Q: The target is YjcQ protein from Eubacteriales, possibly just one domain: MSKDDIEVIEYKILKYLYESIKAGHRAALSEVAWHCELFDITRDYWLYIMHDLIERELVSGLKYVDAKDMESVLKVGTFAITQVGREYLKENNLMQKVKSLLGEAFKITLGGVIGRL

The starting nanobody, numbered sequentially like the target, is: QVQLQESGGGLVQAGGSLRLSCKASGISLSHYGNTWYRQAPGKERELVALINETGKTYTVDSVKGRFTISRDNVQNTVYLEMNNLKPEDTAVYYCNAQSVFIDDGYWGQGTQVTVSS

In silico complex, binder last:
Amino acid sequence: MSKDDIEVIEYKILKYLYESIKAGHRAALSEVAWHCELFDITRDYWLYIMHDLIERELVSGLKYVDAKDMESVLKVGTFAITQVGREYLKENNLMQKVKSLLGEAFKITLGGVIGRL
Amino acid sequence: QVQLQESGGGLVQAGGSLRLSCKASGISLSHYGNTWYRQAPGKERELVALINETGKTYTVDSVKGRFTISRDNVQNTVYLEMNNLKPEDTAVYYCNAQSVFIDDGYWGQGTQVTVSS
């Protein structure tokens, strides 16, 4: 499992959203964009990942648009992790494997990012 | 300060045409995805059309062939040309400028379009 595998990036996004809300901060989409403090990936790969998150209803407040030669994610409501997303983060086998692999170092990174607001 | 100001709404008979304008100040619209949304009473706000930063466009199926989005970068204005209007097009129309890197995007105040049968 590599640092930029889809499961790792999805875990980082979902975990960041959940920890942010618990800390009283509603994370903006920009905070989990393809060049953010949590990861650095291509825009096209980020769109692929965001499409997966939206399709599986793990996040809310976004719409994926795919027209020929145009691919976009639009903000249409409050961007947040859903109940399905929280259950996925907690109970999914790959999410638990990613949690174990990232370990305490990622937990410290999240605390630092969220603490800076 | 950033402002988006819609105009061009009004009352029109079915089969008629209107052109909505959204003039921006404080930002350059060409740096954002520009969208038209509409909201009918008692309904959720829905996407109508999008023009991205490179000028590519998308319209939803319900208005395809009838509505055209365009942008004039010199006038810093986005347009929605609406032809063959139907009573179901009756709504408040809002323009929006957004990108992944802006937390909430920018919204206009809306303009009423009423299509009589």

A: All structures and binding effects here are computational predictions, not measurements.

Q: What happens to binding with G33->Q + Y58->S + V100->I? In the binder, G33 (CDR1) has no steady contact, Y58 (CDR2) rests on target V65, A67 and M70, and V100 (CDR3) meets target L29, A33, W34 and W46, with a backbone hydrogen bond to S30.

A: It likely goes down. No reliable pose emerges to show why, and the start remains the working design.

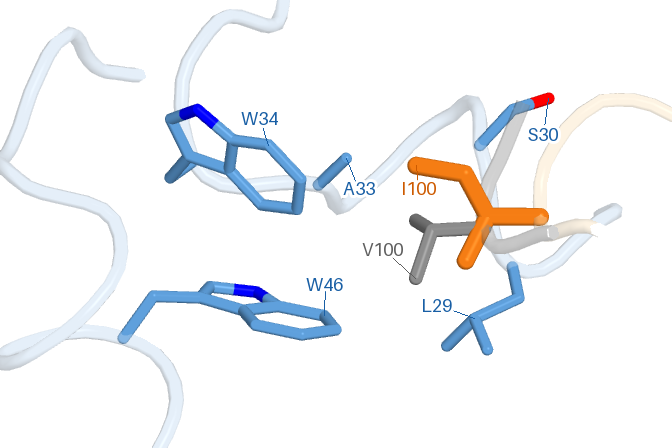
V100->I by target L29, W34 and W46, with the old side chain gray, the new orange and target residues blue. Each close-up shows one of several predicted models, with close polar atoms joined by dashes; the text goes by what most predictions agree on, which may be fewer bonds.

Q: Can Y58->F + V100->L + I102->V out-bind it in the prediction? I102, in CDR3, hydrogen-bonds through its backbone to target K75.

A: No, it is predicted to fall far short. The replacements are conservative, but the pose is too uncertain to explain the loss.

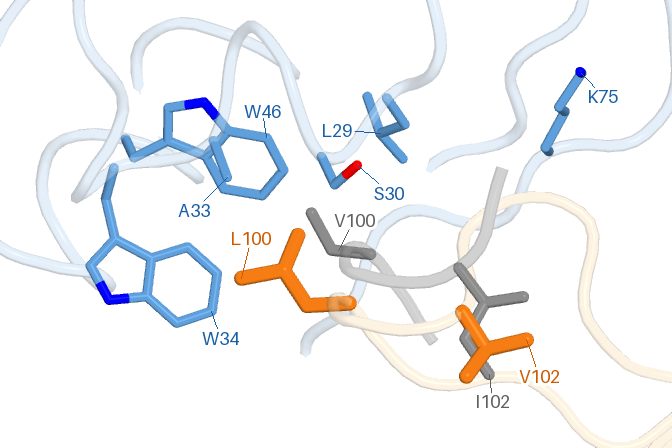
V100->L + I102->V by target W34, W46 and K75.

Q: My colleague thinks L50->S + V100->F + D103->T is predicted to bind more poorly. L50 (CDR2) touches target M70 and L74; D103 (CDR3) touches target A28 and hydrogen-bonds to S30 and K75. Is my colleague right?

A: Yes, predicted binding is much poorer, with no dependable pose. Serine may give up hydrophobic packing, and phenylalanine may crowd valine's site.

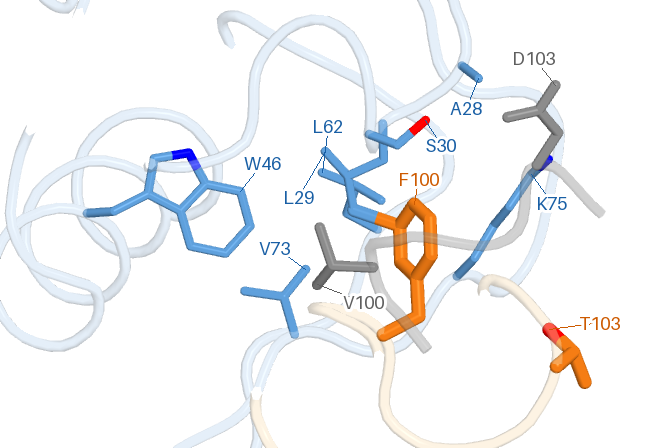
V100->F + D103->T by target L29, W46 and K75.

Q: What happens with G33->Q + I102->T, replacing the contact-free glycine and the isoleucine bonded to target K75?

A: Binding likely rises sharply, making this the working design. Q33 hydrogen-bonds to target S72 and the V73 backbone and touches L74, while T102 has no steady contact. Binder L50 gains target V65, and binder D103 trades its hydrogen bonds for a salt bridge to target K75. Glutamine plausibly reaches polar partners that glycine cannot, though neither replacement is isolated.

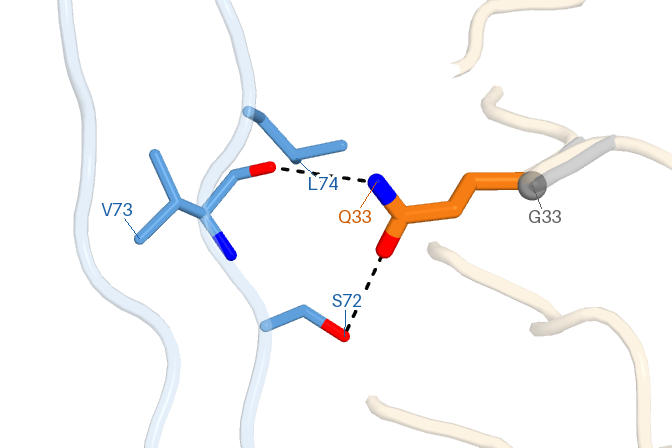
G33->Q by target S72, V73 and L74.

Q: Is L50->M + N52->I + D104->E expected to out-bind the working design? L50 covers target V65, M70 and L74, N52 (CDR2) touches target M70, and D104 (CDR3) forms a salt bridge with target K75.

A: No, it is expected to fall far short. Without a trustworthy pose, the cause is unclear.

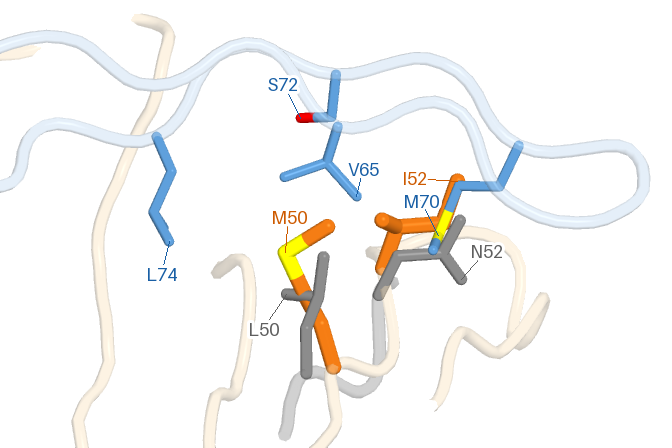
L50->M + N52->I by target V65, M70 and L74.

Q: Is K56->S + Q98->Y + D104->E predicted to be weaker, as my colleague suspects? K56 (CDR2) lies against target D69 and M70; Q98 (CDR3) touches target L74 and hydrogen-bonds to the K75 backbone.

A: Yes, predicted binding is far weaker. S56 keeps only target M70, Y98 meets target L29 and K75, E104 loses the salt bridge, and binder Q33 leaves target L74. These losses may add up, but none can be singled out.

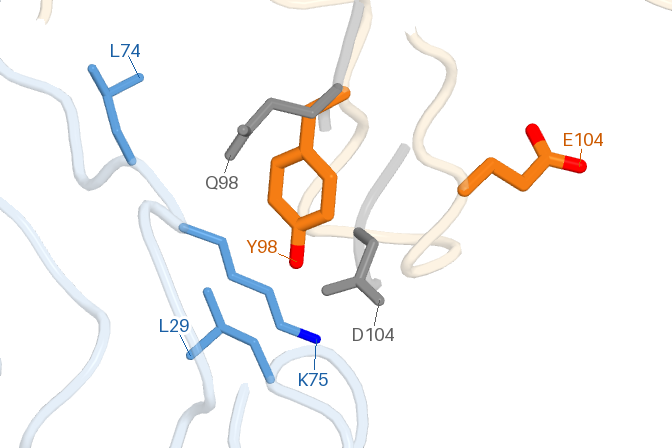
Q98->Y + D104->E by target L29, L74 and K75.

Q: What happens with L50->H + T57->M + Q98->R? L50 and Q98 both touch target L74, while T57 (CDR2) grazes target M70.

A: Binding likely drops steeply, with no reliable pose. Histidine may suit the hydrophobic patch poorly, and arginine may repel target K75.

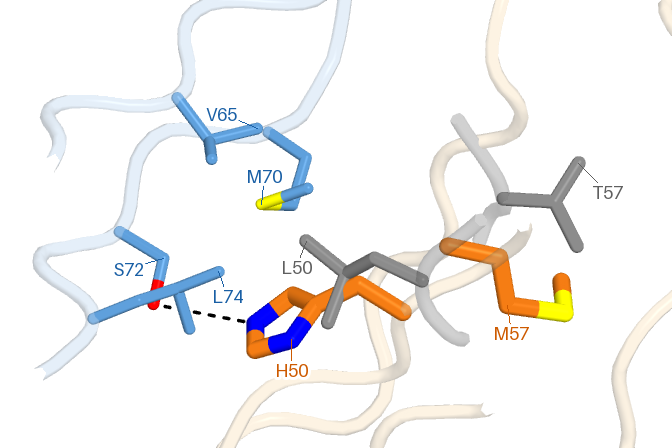
L50->H + T57->M by target V65, M70 and L74.

Q: Can Q98->Y + V100->I + F101->M out-bind the working design in the prediction? Q98 bonds to target K75, V100 sits among target L29, W34 and W46, and F101 (CDR3) covers target A33 and W34.

A: Yes, it is predicted to, and it becomes the working design. Y98 meets target L29 and K75, I100 keeps valine's contacts, and M101 touches target W34. Better hydrophobic fit may outweigh what disappears, including binder D104's salt bridge and the packing of binder Q33 and N52. Credit belongs to the combination.

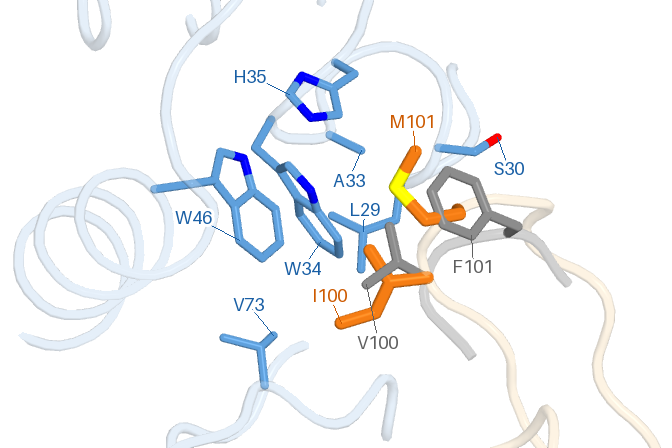
V100->I + F101->M by target L29, W34 and W46.

Q: Is my colleague right that K56->S + I100->L + M101->W is predicted to bind more poorly? K56 touches target D69 and M70, and the other two share target W34.

A: Yes, the computed loss is large, and the pose uncertain. Altered branching or extra bulk might disturb the fit around that tryptophan.

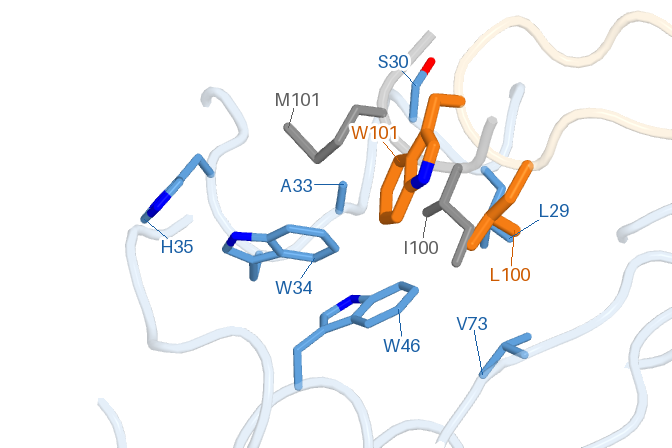
I100->L + M101->W by target L29, W34 and W46.

Q: What happens with M101->R + D103->H? M101 rests on target W34; D103 touches target A28 and pairs with K75.

A: Binding likely falls sharply. No dependable pose emerges, but removing an acid and adding a base may be unfavorable near the target's lysine.

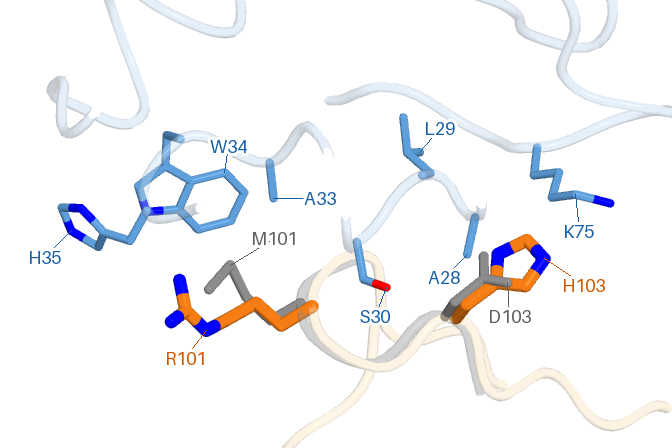
M101->R + D103->H by target A28, W34 and K75.

Q: Is Y58->R + D103->E expected to out-bind the working design? Y58 covers target V65, A67 and M70, and D103 bridges to target K75.

A: No, it is predicted to fall far short, without a reliable pose. Glutamate keeps the charge, so its extra length or the arginine may be responsible.

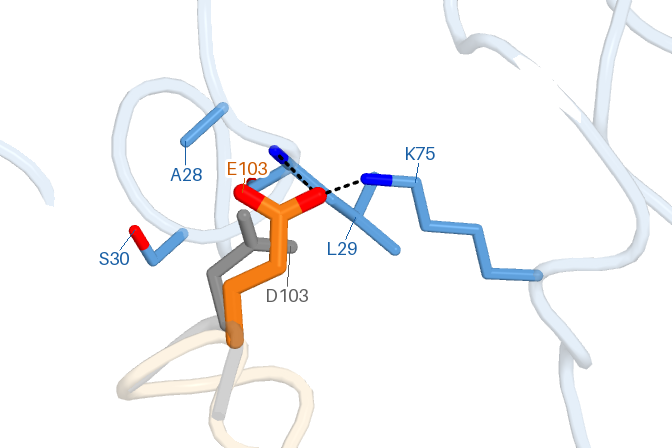
D103->E by target A28, S30 and K75.

Q: My colleague anticipates weaker predicted binding from K56->R + Y98->R + M101->N. The old residues touch target D69 and M70, L29 and K75, and W34, respectively. Is my colleague right?

A: Yes, far weaker by prediction. The pose is unresolved, though making two hydrophobic contacts polar could be costly.

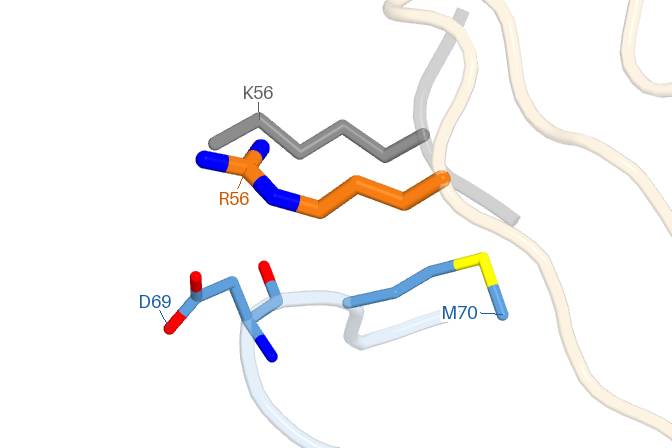
K56->R by target D69 and M70.

Q: What happens with L50->S + N52->R + D103->Q? L50 covers the target's V65 patch, N52 now only brushes target M70, and D103 pairs with target K75.

A: Binding likely drops greatly, with no trustworthy pose. Serine offers little packing surface, and neutral glutamine cannot form a salt bridge, so either could contribute.

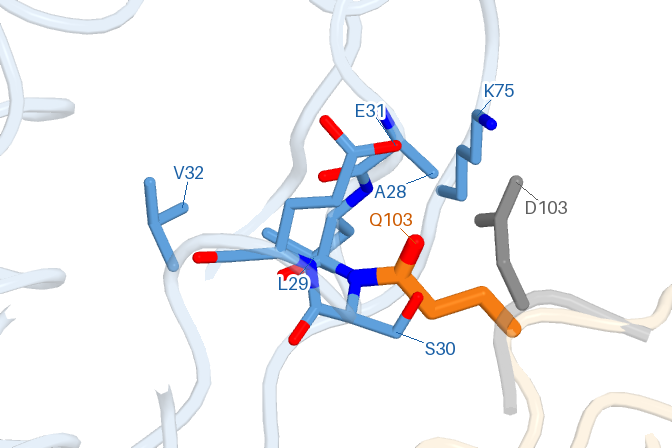
D103->Q, laid onto the earlier design's pose, by target A28, S30 and K75.

Q: Can N52->S + I100->L out-bind the working design in the prediction? N52 skims target M70; I100 contacts target L29, W34 and W46 and bonds backbone to backbone with S30.

A: No, it is expected to fall far short. S52 touches target M70, while L100 meets target W34 and V73 but loses L29, W46 and the S30 bond. Binder L47 and L50 also lose target K63 and V65, respectively. Leucine branches farther from the backbone than valine or isoleucine, which may unseat the loop.

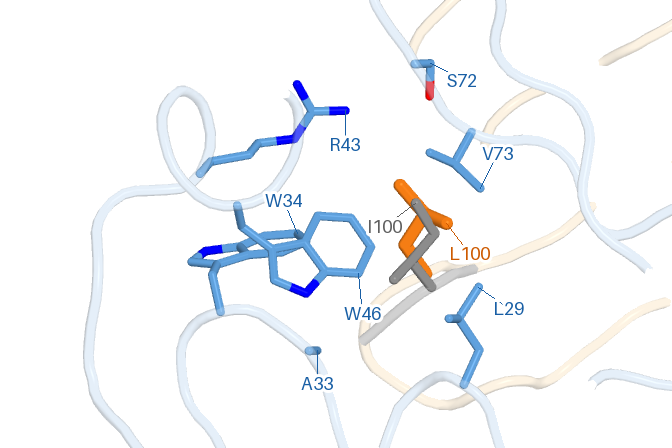
I100->L by target L29, W34, W46 and V73.

Q: Is T54->D + Y58->S + M101->W predicted to bind more poorly, as my colleague thinks? T54 (CDR2) has no steady contact, Y58 covers target V65, A67 and M70, and M101 touches target W34.

A: Yes, modelled binding is much poorer. D54 stays uninvolved, S58 only grazes tyrosine's partners, W101 covers target A33 and W34, and binder N52 regains target M70. These mixed changes do not identify a cause.

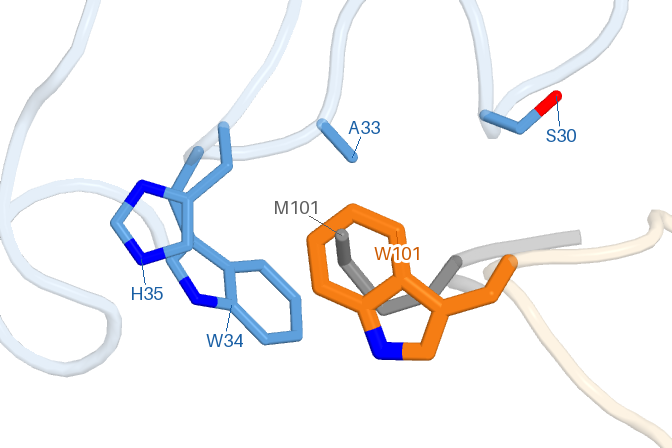
M101->W by target A33 and W34.

Q: What happens with Q33->E + L50->P? Q33 hydrogen-bonds to target S72 and the V73 backbone; L50 touches target V65, M70 and L74.

A: Binding likely declines steeply. E33 keeps target S72 and gains a salt bridge to R43, but loses V73, probably because glutamate lacks an amide hydrogen donor. P50 retains only target M70, which binder N52 also touches. Proline may distort the strand besides shedding packing.

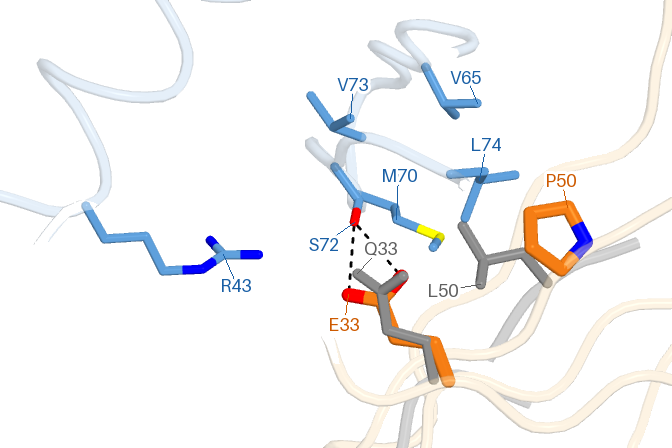
Q33->E + L50->P by target R43, M70 and S72.

Q: Is K56->Y + Y58->D expected to out-bind the working design? Both old residues touch target M70, and K56 also meets target D69.

A: No, it is predicted to fall far short, with no dependable pose. A more negative loop may sit badly near the target's acidic D69.

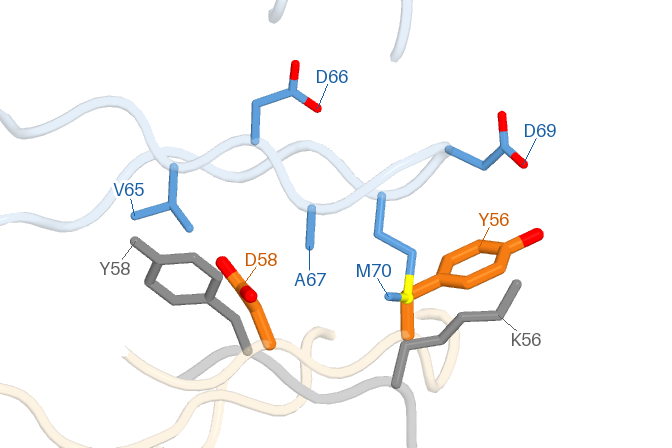
K56->Y + Y58->D by target V65, D69 and M70.

Q: My colleague thinks Y58->R + Y98->M + D103->V is predicted to be weaker. Y58 covers the target's V65 patch, and Y98 and D103 both engage target K75. What is your opinion?

A: Your colleague is right, and the predicted drop is large. The pose is uncertain, but valine cannot preserve the salt bridge, which may contribute.

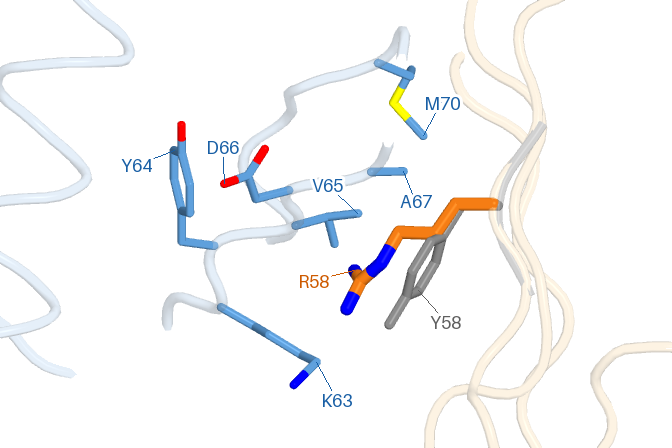
Y58->R, laid onto the earlier design's pose, by target V65, A67 and M70.

Q: What happens with S28->T + Y58->S + G105->Q? S28 (CDR1) and G105 (CDR3) have no steady contacts, while Y58 covers target V65, A67 and M70.

A: Binding likely goes up, and this mutant becomes the working design. T28 stays uninvolved, S58 only brushes tyrosine's partners, and Q105 grazes target K75. Binder N52 gains target M70 as binder K56 loses it. The contacts do not explain the gain, and Y58->S also appears in two mutants predicted to be weaker.

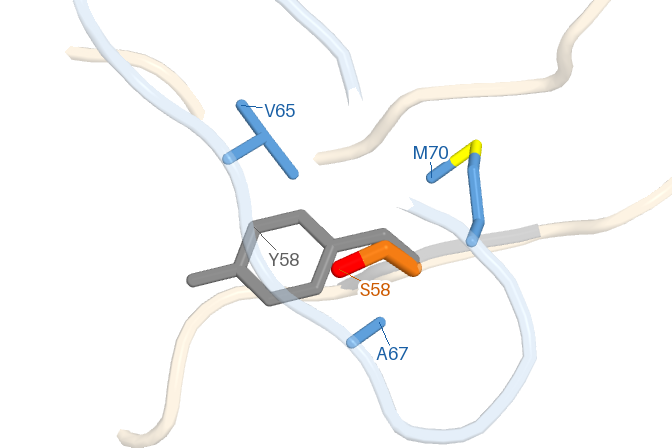
Y58->S by target V65, A67 and M70.

Q: Which design is best overall?

A: This last one, predicted to bind far better than the start, with a confidently modelled interface: QVQLQESGGGLVQAGGSLRLSCKASGITLSHYQNTWYRQAPGKERELVALINETGKTSTVDSVKGRFTISRDNVQNTVYLEMNNLKPEDTAVYYCNAYSIMTDDQYWGQGTQVTVSS

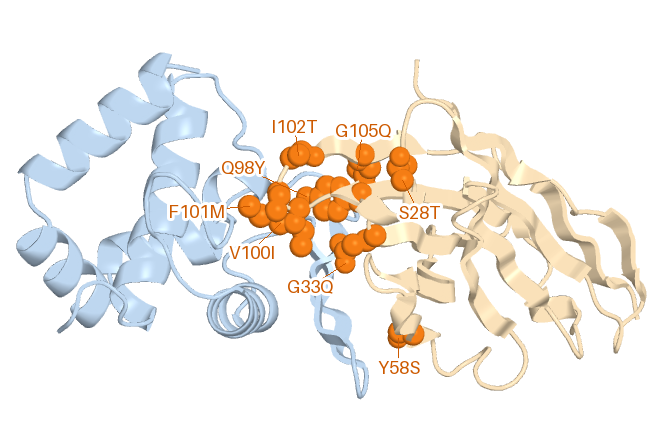
The final complex, target pale blue and binder pale orange, with side chains that differ from the start as orange spheres.

Q: What does this target want from a binder?

A: The predictions favor two hydrophobic anchors. Binder I100 sits among target L29, W34 and W46, bonding to the S30 backbone and flanked by binder Y98 and M101. Binder L50 covers target V65, M70 and L74, supported by framework L47 on target K63 and L74 and framework Y37 on target V76.

Around these, they favor an amide at binder 33 for target S72 and V73, aspartate at binder 103 for target K75, and lysine at binder 56 beside target D69. Binder 58 need not be aromatic.

They disfavor mutants that replace binder L50, K56 or D103, or that carry leucine or phenylalanine at 100, arginine at 98, a charge at 58, or tryptophan or a polar residue at 101. Every replacement comes with others, so these preferences are inferences from combinations.